Side-chain swaps in a minibinder against Cas2

Target, the type I-E CRISPR-associated endoribonuclease Cas2 from Pseudomonadota: MSMTIVITRDVEDRYRGFLLSCMPELSPGVYASSNLSRGIRDRLWEVVSDWHSQLRRGSVSMIYEDKNQPSGLMVESVGAPAREIVDFDGFYVSLKRN

Starting minibinder, 80 residues: GLSREEAKKLLEEAARETAEEFAGESLRKIVEILIYNHGGFFVWEVGKEVLIELLVEVFPEFTAEELREIVEAREEAVRQ

A model of the two together, with the target as the first chain:
């Protein structure tokens, strides 16, 4: 199992209730687990992204380990521009996606 | 919203992943780890009684009372 992080900003209270059911809150709006199964992680994202599509407030980002990504990290987000982590001369940097 | 069948599928997958990660541990310990890490998600999605029913289906080695005890111990630990 691998690290999963979820970050919320300016979202409704239901997000906190749901995320706390499966992830400890490390600081306001920041949730993490190293023991989340892949299927539950995917369902978690499905729920919060669906809520965001209906409520249209704030942002949610989910970061998890993915060996198919250049940095080893996958980033999913709603309510903010998508970001991609790329290798630039030995340093990982964040780029906006179109 | 998760259907009972969808929840069972997720529980089976999570149980398999937990058993793989903690392959040196006893079955009892694997079930405890599974419930500690994922029990809250299932209680939220389908409720405690359905979770216990599903756990009995996935782990027939345990009684419903044994599994309920583990679920409720997790609830107490998280509350504190």
């Amino acid at each position: 199992m691998s690290m999963t992080i979820v970050i919320t900003r300016d979202v409704e209270d239901r997000y906190r209730g749901f995320l706390l059911s499966c992830m400890p809150e490390l600081s306001p709006g920041v949730y993490a687990s190293s023991n989340l199964s892949r299927g539950i992680r995917d369902r978690l994202w499905e729920v919060v992204s669906d809520w965001h599509s209906q409520l249209r407030r704030g942002s949610v980002s989910m970061i998890y380990e993915d060996k198919n990504q250049p940095s080893g990290l996958m980033v999913e987000s709603v309510g903010a521009p998508a970001r991609e982590i790329v290798d630039f001369d030995g340093f990982y940097v964040s780029l906006k996606r179109n | 919203g998760l259907s009972r069948e969808e929840a069972k599928k997720l529980l089976e997958e999570a149980a398999r992943e937990t058993a793989e990660e903690f392959a040196g541990e006893s079955l009892r310990k694997i079930v405890e780890i599974l419930i500690y890490n994922h029990g809250g998600f299932f209680v939220w999605e389908v409720g405690k009684e359905v979770l216990i029913e599903l756990l009995v289906e996935v782990f027939p080695e345990f009684t419903a009372e044994e599994l309920r005890e583990i679920v409720e111990a997790r609830e107490e630990a998280v509350r504190q």

The site on Cas2 includes M1, a loop from S34 to S37, the following helix bearing R38, G39, I40, R43 and L44, and a patch around F18, S21 and C22. The binder meets it mainly with its first two helices. Each design alters the current lead, the best sequence so far, and is compared with it. All structures and binding changes here are computed predictions, not measurements.

1. Is swapping A to S at position 23 likely to reinforce the interaction with Cas2? Prediction: No, it is likely left as is. Neither side chain at this binder loop position keeps contact with the target, so the added hydroxyl has no evident partner there. The starting design remains the lead.

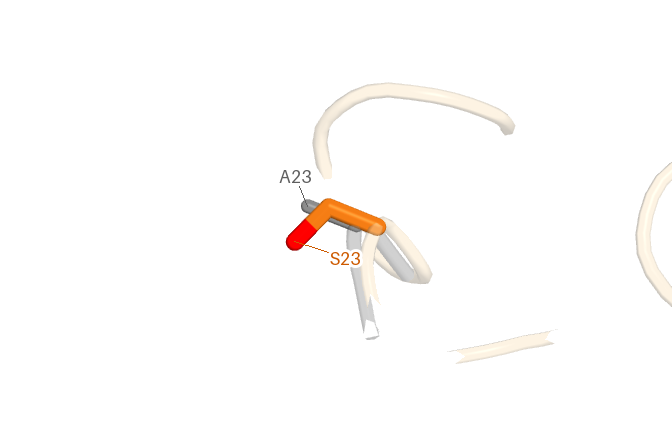
A to S at position 23, old side chain gray and new orange; target residues, blue in other close-ups, are too distant to appear. The close-ups each come from a single predicted structure, whose polar contacts are dashed; the text follows the consensus of the predictions, so the two can differ.

2. True or false: N to Y at position 37 weakens predicted binding. Prediction: False, binding strengthens. The asparagine, in helix 2, rests against target N35, and tyrosine keeps that contact while adding a hydrogen bond to it. Binder F22 also gains contact with target N35, and binder E17 with target M1, although binder E21 loses its hydrogen bond to the M1 backbone. A large ring with a polar tip appears to suit this loop. This design becomes the current lead.

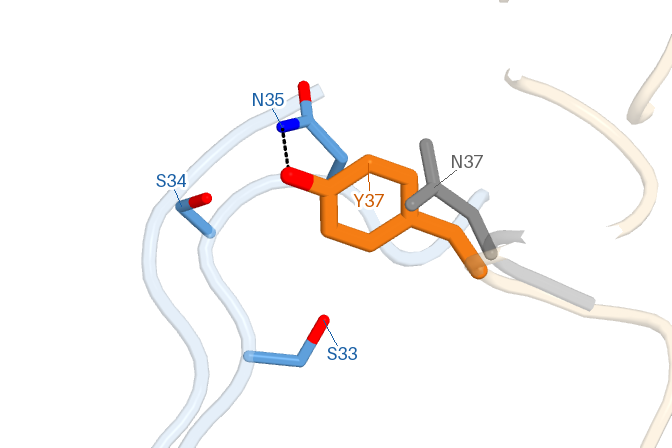
N to Y at position 37, with target S33, S34 and N35.

3. Would a design with E to I at position 17 be expected to lose grip? Prediction: Yes, its grip loosens greatly. From helix 1, the glutamate touches target M1 and S37, hydrogen-bonds to the backbone of target R38 and forms a salt bridge with its side chain. Isoleucine retains only the S37 contact, and binder Y37 and H38 each lose a hydrogen bond to the target loop. The likely cause is that a hydrocarbon cannot replace the carboxylate's polar interactions. The lead keeps E17.

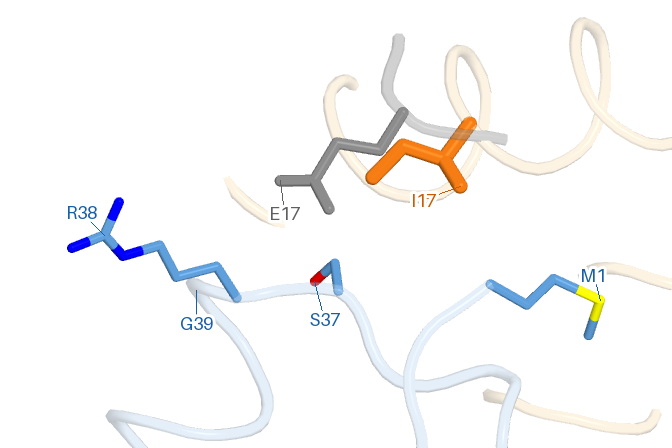
E to I at position 17, with target M1, S37, R38 and G39.

4. Relative to the current lead, would E to R at position 12 be expected to raise or lower binding? Prediction: Neither; it stays about the same. The swap reverses a charge on helix 1, but neither residue engages Cas2 steadily, which probably explains the tolerance. It is not carried forward.

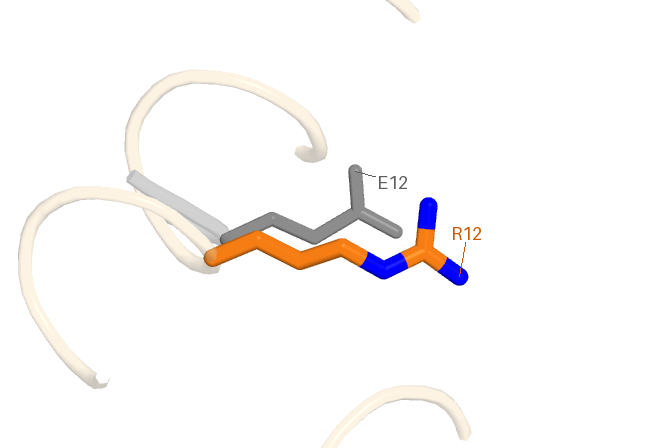
E to R at position 12, with no target residue near enough to show.

5. Is the interaction likely to be reinforced by Y to D at position 37, H to N at position 38 and G to A at position 39? Prediction: No, it is likely undermined. All three lie in helix 2. Aspartate preserves the tyrosine's contact and hydrogen bond with target N35, and binder position 39 stays out of the interface. The histidine, however, bonds to the backbone of target N35 and S37 and touches L36 and I40, whereas asparagine keeps only the I40 contact. That loss is a plausible cause, though the swaps are not separated here. The lead stands.

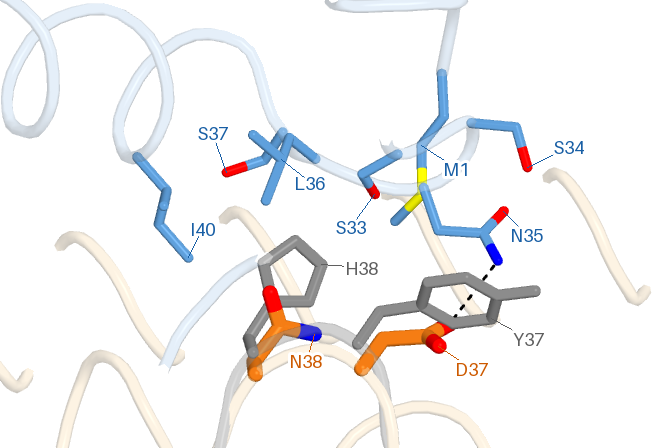
H to N at position 38 and Y to D at position 37, with target M1, S33 through S37, and I40.

6. True or false: E to Q at position 21 with L to A at position 51 gives a weaker binder in the model. Prediction: False, it gives a stronger one. Glutamine, in helix 1, keeps the glutamate's contact with target M1 and adds a hydrogen bond to target N35, while binder H38 settles against target S37. Binder position 51, in helix 3, has no lasting target contact either way. An amide can both donate and accept hydrogen bonds, which may help, but the gain belongs to the pair. Both swaps enter the lead.

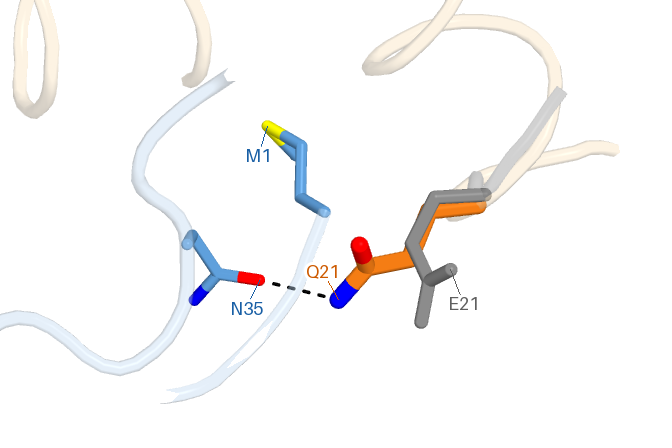
E to Q at position 21, with target M1 and N35.

7. With E to Q at position 17, F to R at position 41 and W to F at position 44, would the binder be expected to lose grip? Prediction: Yes, by a wide margin. In the lead, F41 of helix 2 nestles among target F18, C22, I40, R43 and L44, and its neighbour W44 lies against target F18 and S21. The swaps bring a charge to this largely nonpolar patch, shrink a ring and remove the charge that pairs with target R38. Any of these could hurt, but the model cannot place the variant reliably, so its contacts are unknown. None is kept.

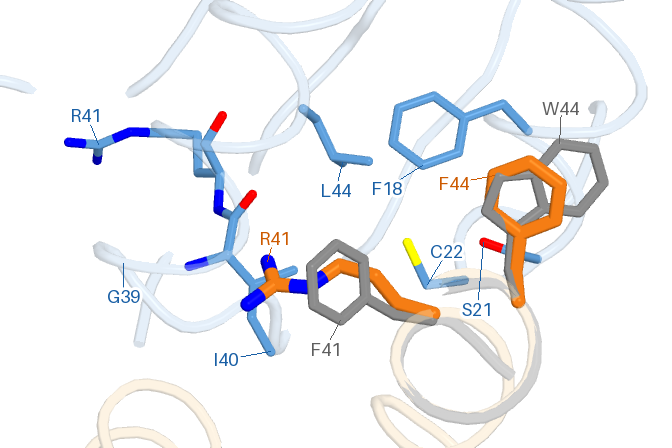
F to R at position 41 and W to F at position 44, overlaid on the earlier design's pose, with target residues including F18, S21, C22, I40 and L44.

8. Would L to V at position 2 with Q to L at position 21 be expected to raise or lower binding? Prediction: Lower it, most likely. Valine, in the binder's opening loop, still touches target R43 as the longer leucine does. At position 21, leucine stays against target M1 but cannot make the glutamine's hydrogen bond to target N35. Either the shorter reach or the missing bond could matter. The lead is unchanged.

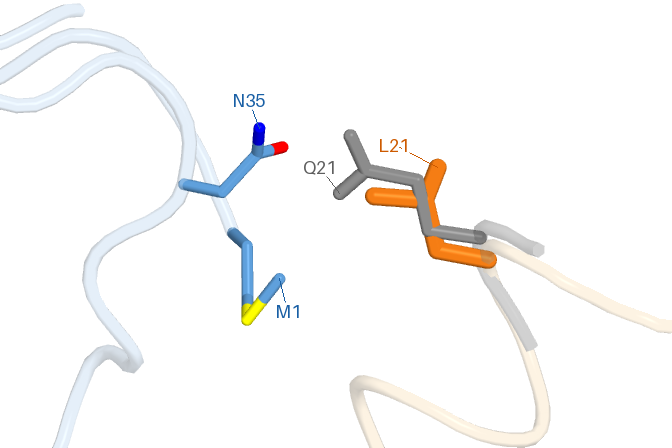
Q to L at position 21, with target M1 and N35.

9. Are S to T at position 3, Q to L at position 21 and V to E at position 50 likely to reinforce the interaction? Prediction: No, they likely leave it much as it is. Binder positions 3, in the opening loop, and 50, in helix 3, hold no steady contact before or after. Leucine again gives up the hydrogen bond to target N35, now with no clear net cost. That bond therefore seems dispensable, and suspicion in design 8 shifts toward the valine, unless the other swaps compensate here. The lead stays as it is.

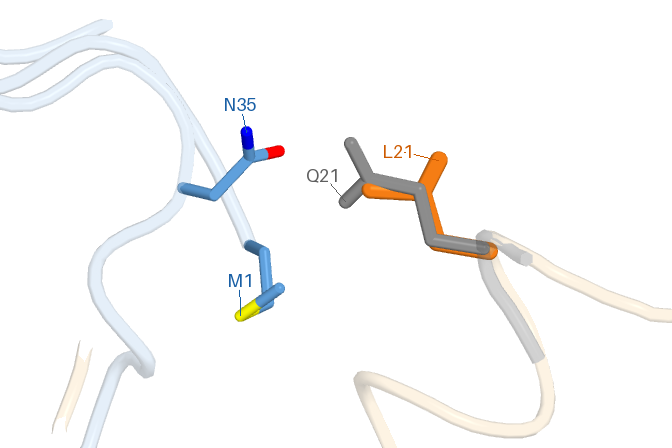
Q to L at position 21, beside target M1 and N35.

10. True or false: L to R at position 10 weakens predicted binding. Prediction: True, it becomes far weaker. The leucine, in helix 1, lies against target G39. Arginine keeps that contact, hydrogen-bonds to the G39 backbone and reaches target R43, so the contacts alone do not explain the drop. One possibility is the cost of placing a positive charge beside another arginine. The lead keeps L10.

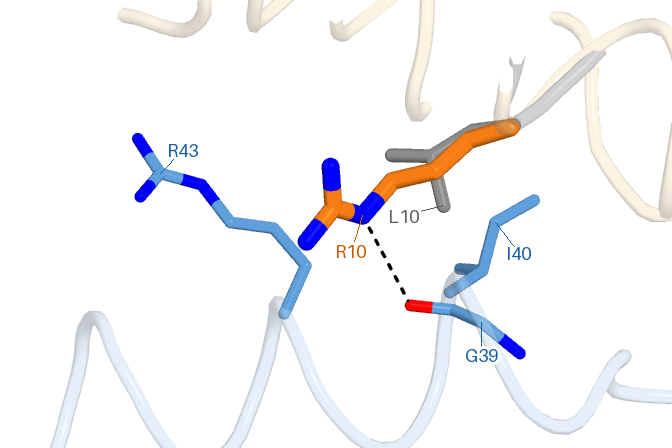
L to R at position 10, with target G39, I40 and R43.

11. Would K to L at position 8, K to E at position 29 and R to Q at position 74 be expected to loosen the binder's grip? Prediction: No, its grip tightens. Positions 8 and 29, in helices 1 and 2, make no stable contact with Cas2 in either form. In helix 4, glutamine gives up the arginine's hydrogen bond to the backbone of target S21, while elsewhere binder T18 gains contact with target M1. These changes offer no clear explanation. Each swap removes a positive charge, which may suit a site bearing arginines, but none is tested alone. All three join the lead.

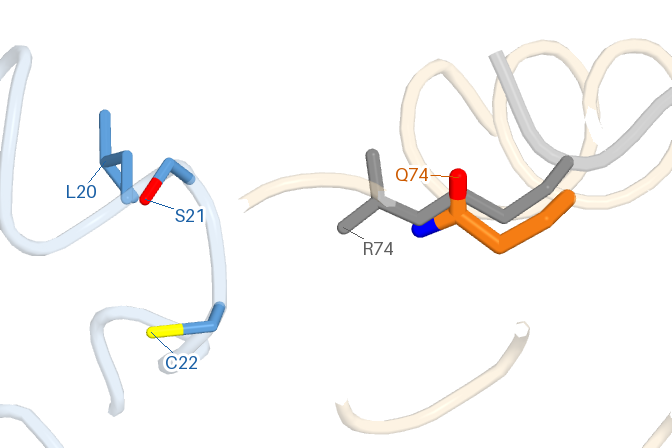
R to Q at position 74, with target L20, S21 and C22.

12. Against the current lead, would A to K at position 14 be expected to raise or lower binding? Prediction: Lower it sharply, most likely. The alanine, in helix 1, only grazes target S37 and I40. With lysine, no dependable arrangement of the complex emerges. The light contact may mark a tight space that fits a methyl group but not a long, charged chain. Alanine stays.

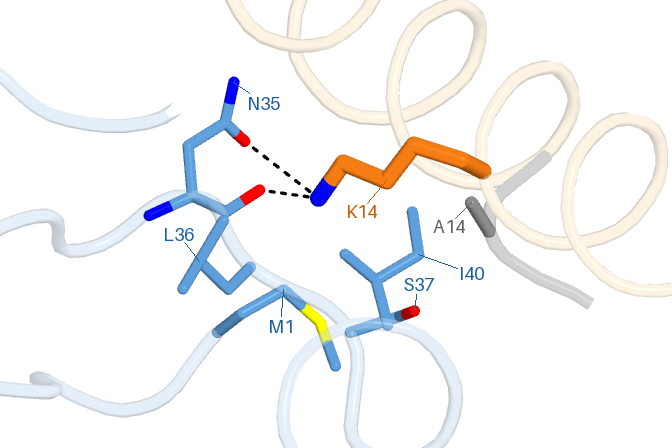
A to K at position 14, with target M1, N35, L36, S37 and I40.

13. Is the interaction likely to be reinforced by A to L at position 14, E to D at position 17 and F to V at position 41? Prediction: No, it is likely undermined severely. How this variant sits on Cas2 is uncertain, so only the old contacts offer clues. Leucine may crowd target S37 and I40, aspartate may fall short of the target R38 backbone, and valine probably covers less of the nonpolar patch than phenylalanine does. The blame cannot be divided, and all three are dropped.

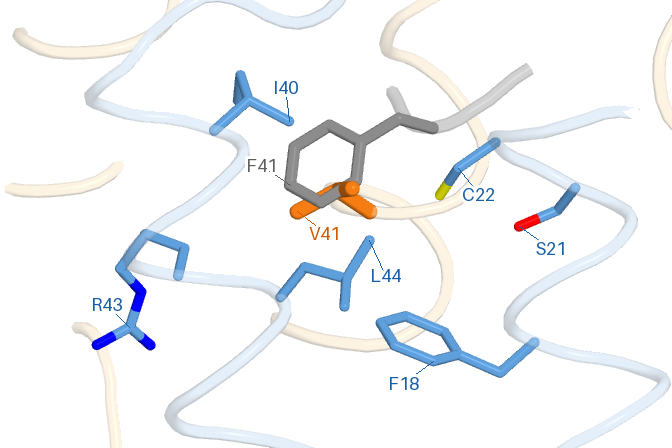
F to V at position 41, with target F18, S21, C22, I40, R43 and L44.

14. True or false: H to N at position 38, on its own, weakens modelled binding. Prediction: True, and by a lot. Here asparagine keeps the hydrogen bonds to the backbone of target N35 and S37 and still touches I40, but it no longer fits closely against L36 and S37. Binder E13 and Y37 also lose their hydrogen bonds, and binder F22 leaves target M1. Contact with target L36 disappears in design 5 too, suggesting that the histidine ring matters for its shape as well as its polarity. The lead keeps H38.

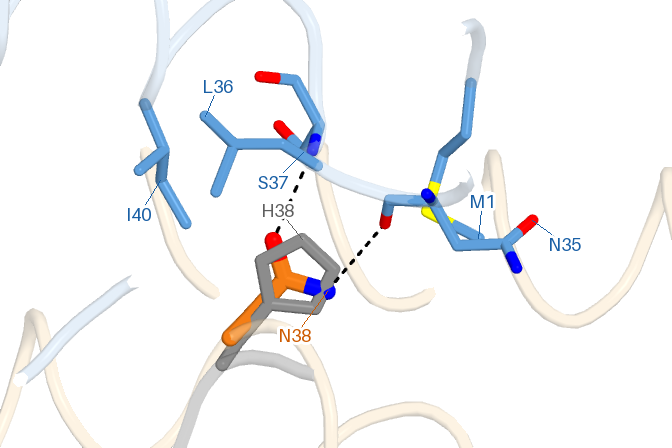
H to N at position 38, with target M1, N35, L36, S37 and I40.

15. Would a design with A to L at position 14 and F to W at position 42 be expected to lose grip? Prediction: Yes, its grip loosens drastically. Binder A14 and F42, from helices 1 and 2, both meet target I40, and both swaps add bulk. The model finds no convincing placement, so crowding is only an inference. It fits every design that enlarges position 14, although tryptophan may contribute here. Neither swap is kept.

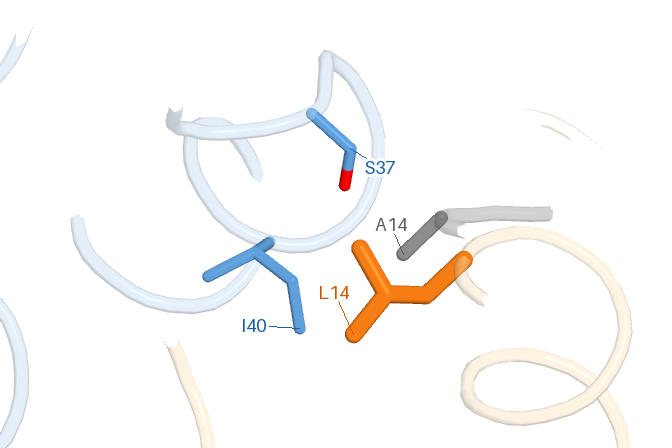
A to L at position 14, with target S37 and I40.

16. Relative to the current lead, would E to L at position 17 be expected to raise or lower binding? Prediction: Lower it greatly, most likely. Leucine preserves the contacts with target M1 and S37 but loses the hydrogen bond to the target R38 backbone. Binder T18, Q21 and F22 each lose an interaction with target M1, and new contacts by binder E13 and W44 do not compensate. This lead shows no salt bridge from E17, so the backbone bond, also lost in design 3, looks like the important feature. Glutamate stays.

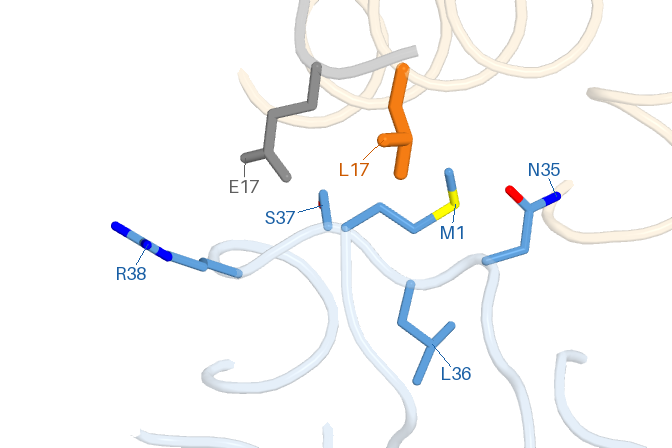
E to L at position 17, with target M1, N35, L36, S37 and R38.

The best overall is design 11, predicted to bind far better than the start. It carries K to L at position 8, E to Q at position 21, K to E at position 29, N to Y at position 37, L to A at position 51 and R to Q at position 74.

Its sequence: GLSREEALKLLEEAARETAEQFAGESLREIVEILIYYHGGFFVWEVGKEVAIELLVEVFPEFTAEELREIVEAQEEAVRQ

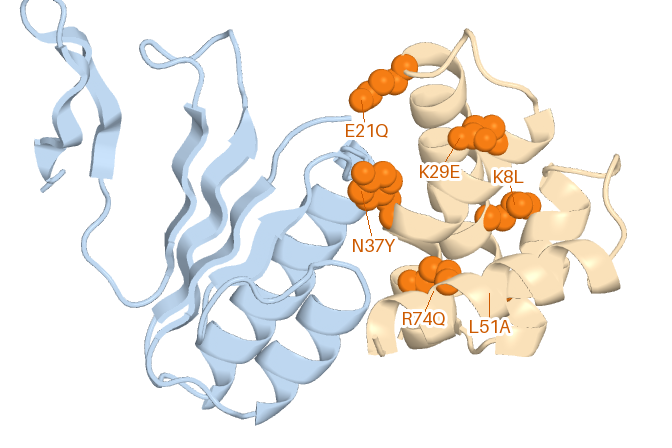
The whole final complex, with Cas2 pale blue, the binder pale orange and side chains that differ from the start as orange spheres.

What does Cas2 want from a binder? On helix 1, the predictions favor glutamate at position 17 to bond with the target R38 backbone, a small residue at 14, and leucine over arginine at 10. Glutamine at 21 suits target M1 and N35, though its own contribution is uncertain.

On helix 2, they favor tyrosine at position 37 against target N35 and histidine at 38 along the target loop. Aromatic binder residues F41, F42 and W44 cover the surface around target F18 and I40 and seem worth keeping, although they are changed only alongside other swaps. Binder E45 supplies a salt bridge to target R43 but is untested.

The predictions argue against bulk at binder position 14, nonpolar residues at 17, loss of the ring at 38 and added positive charge near target R43.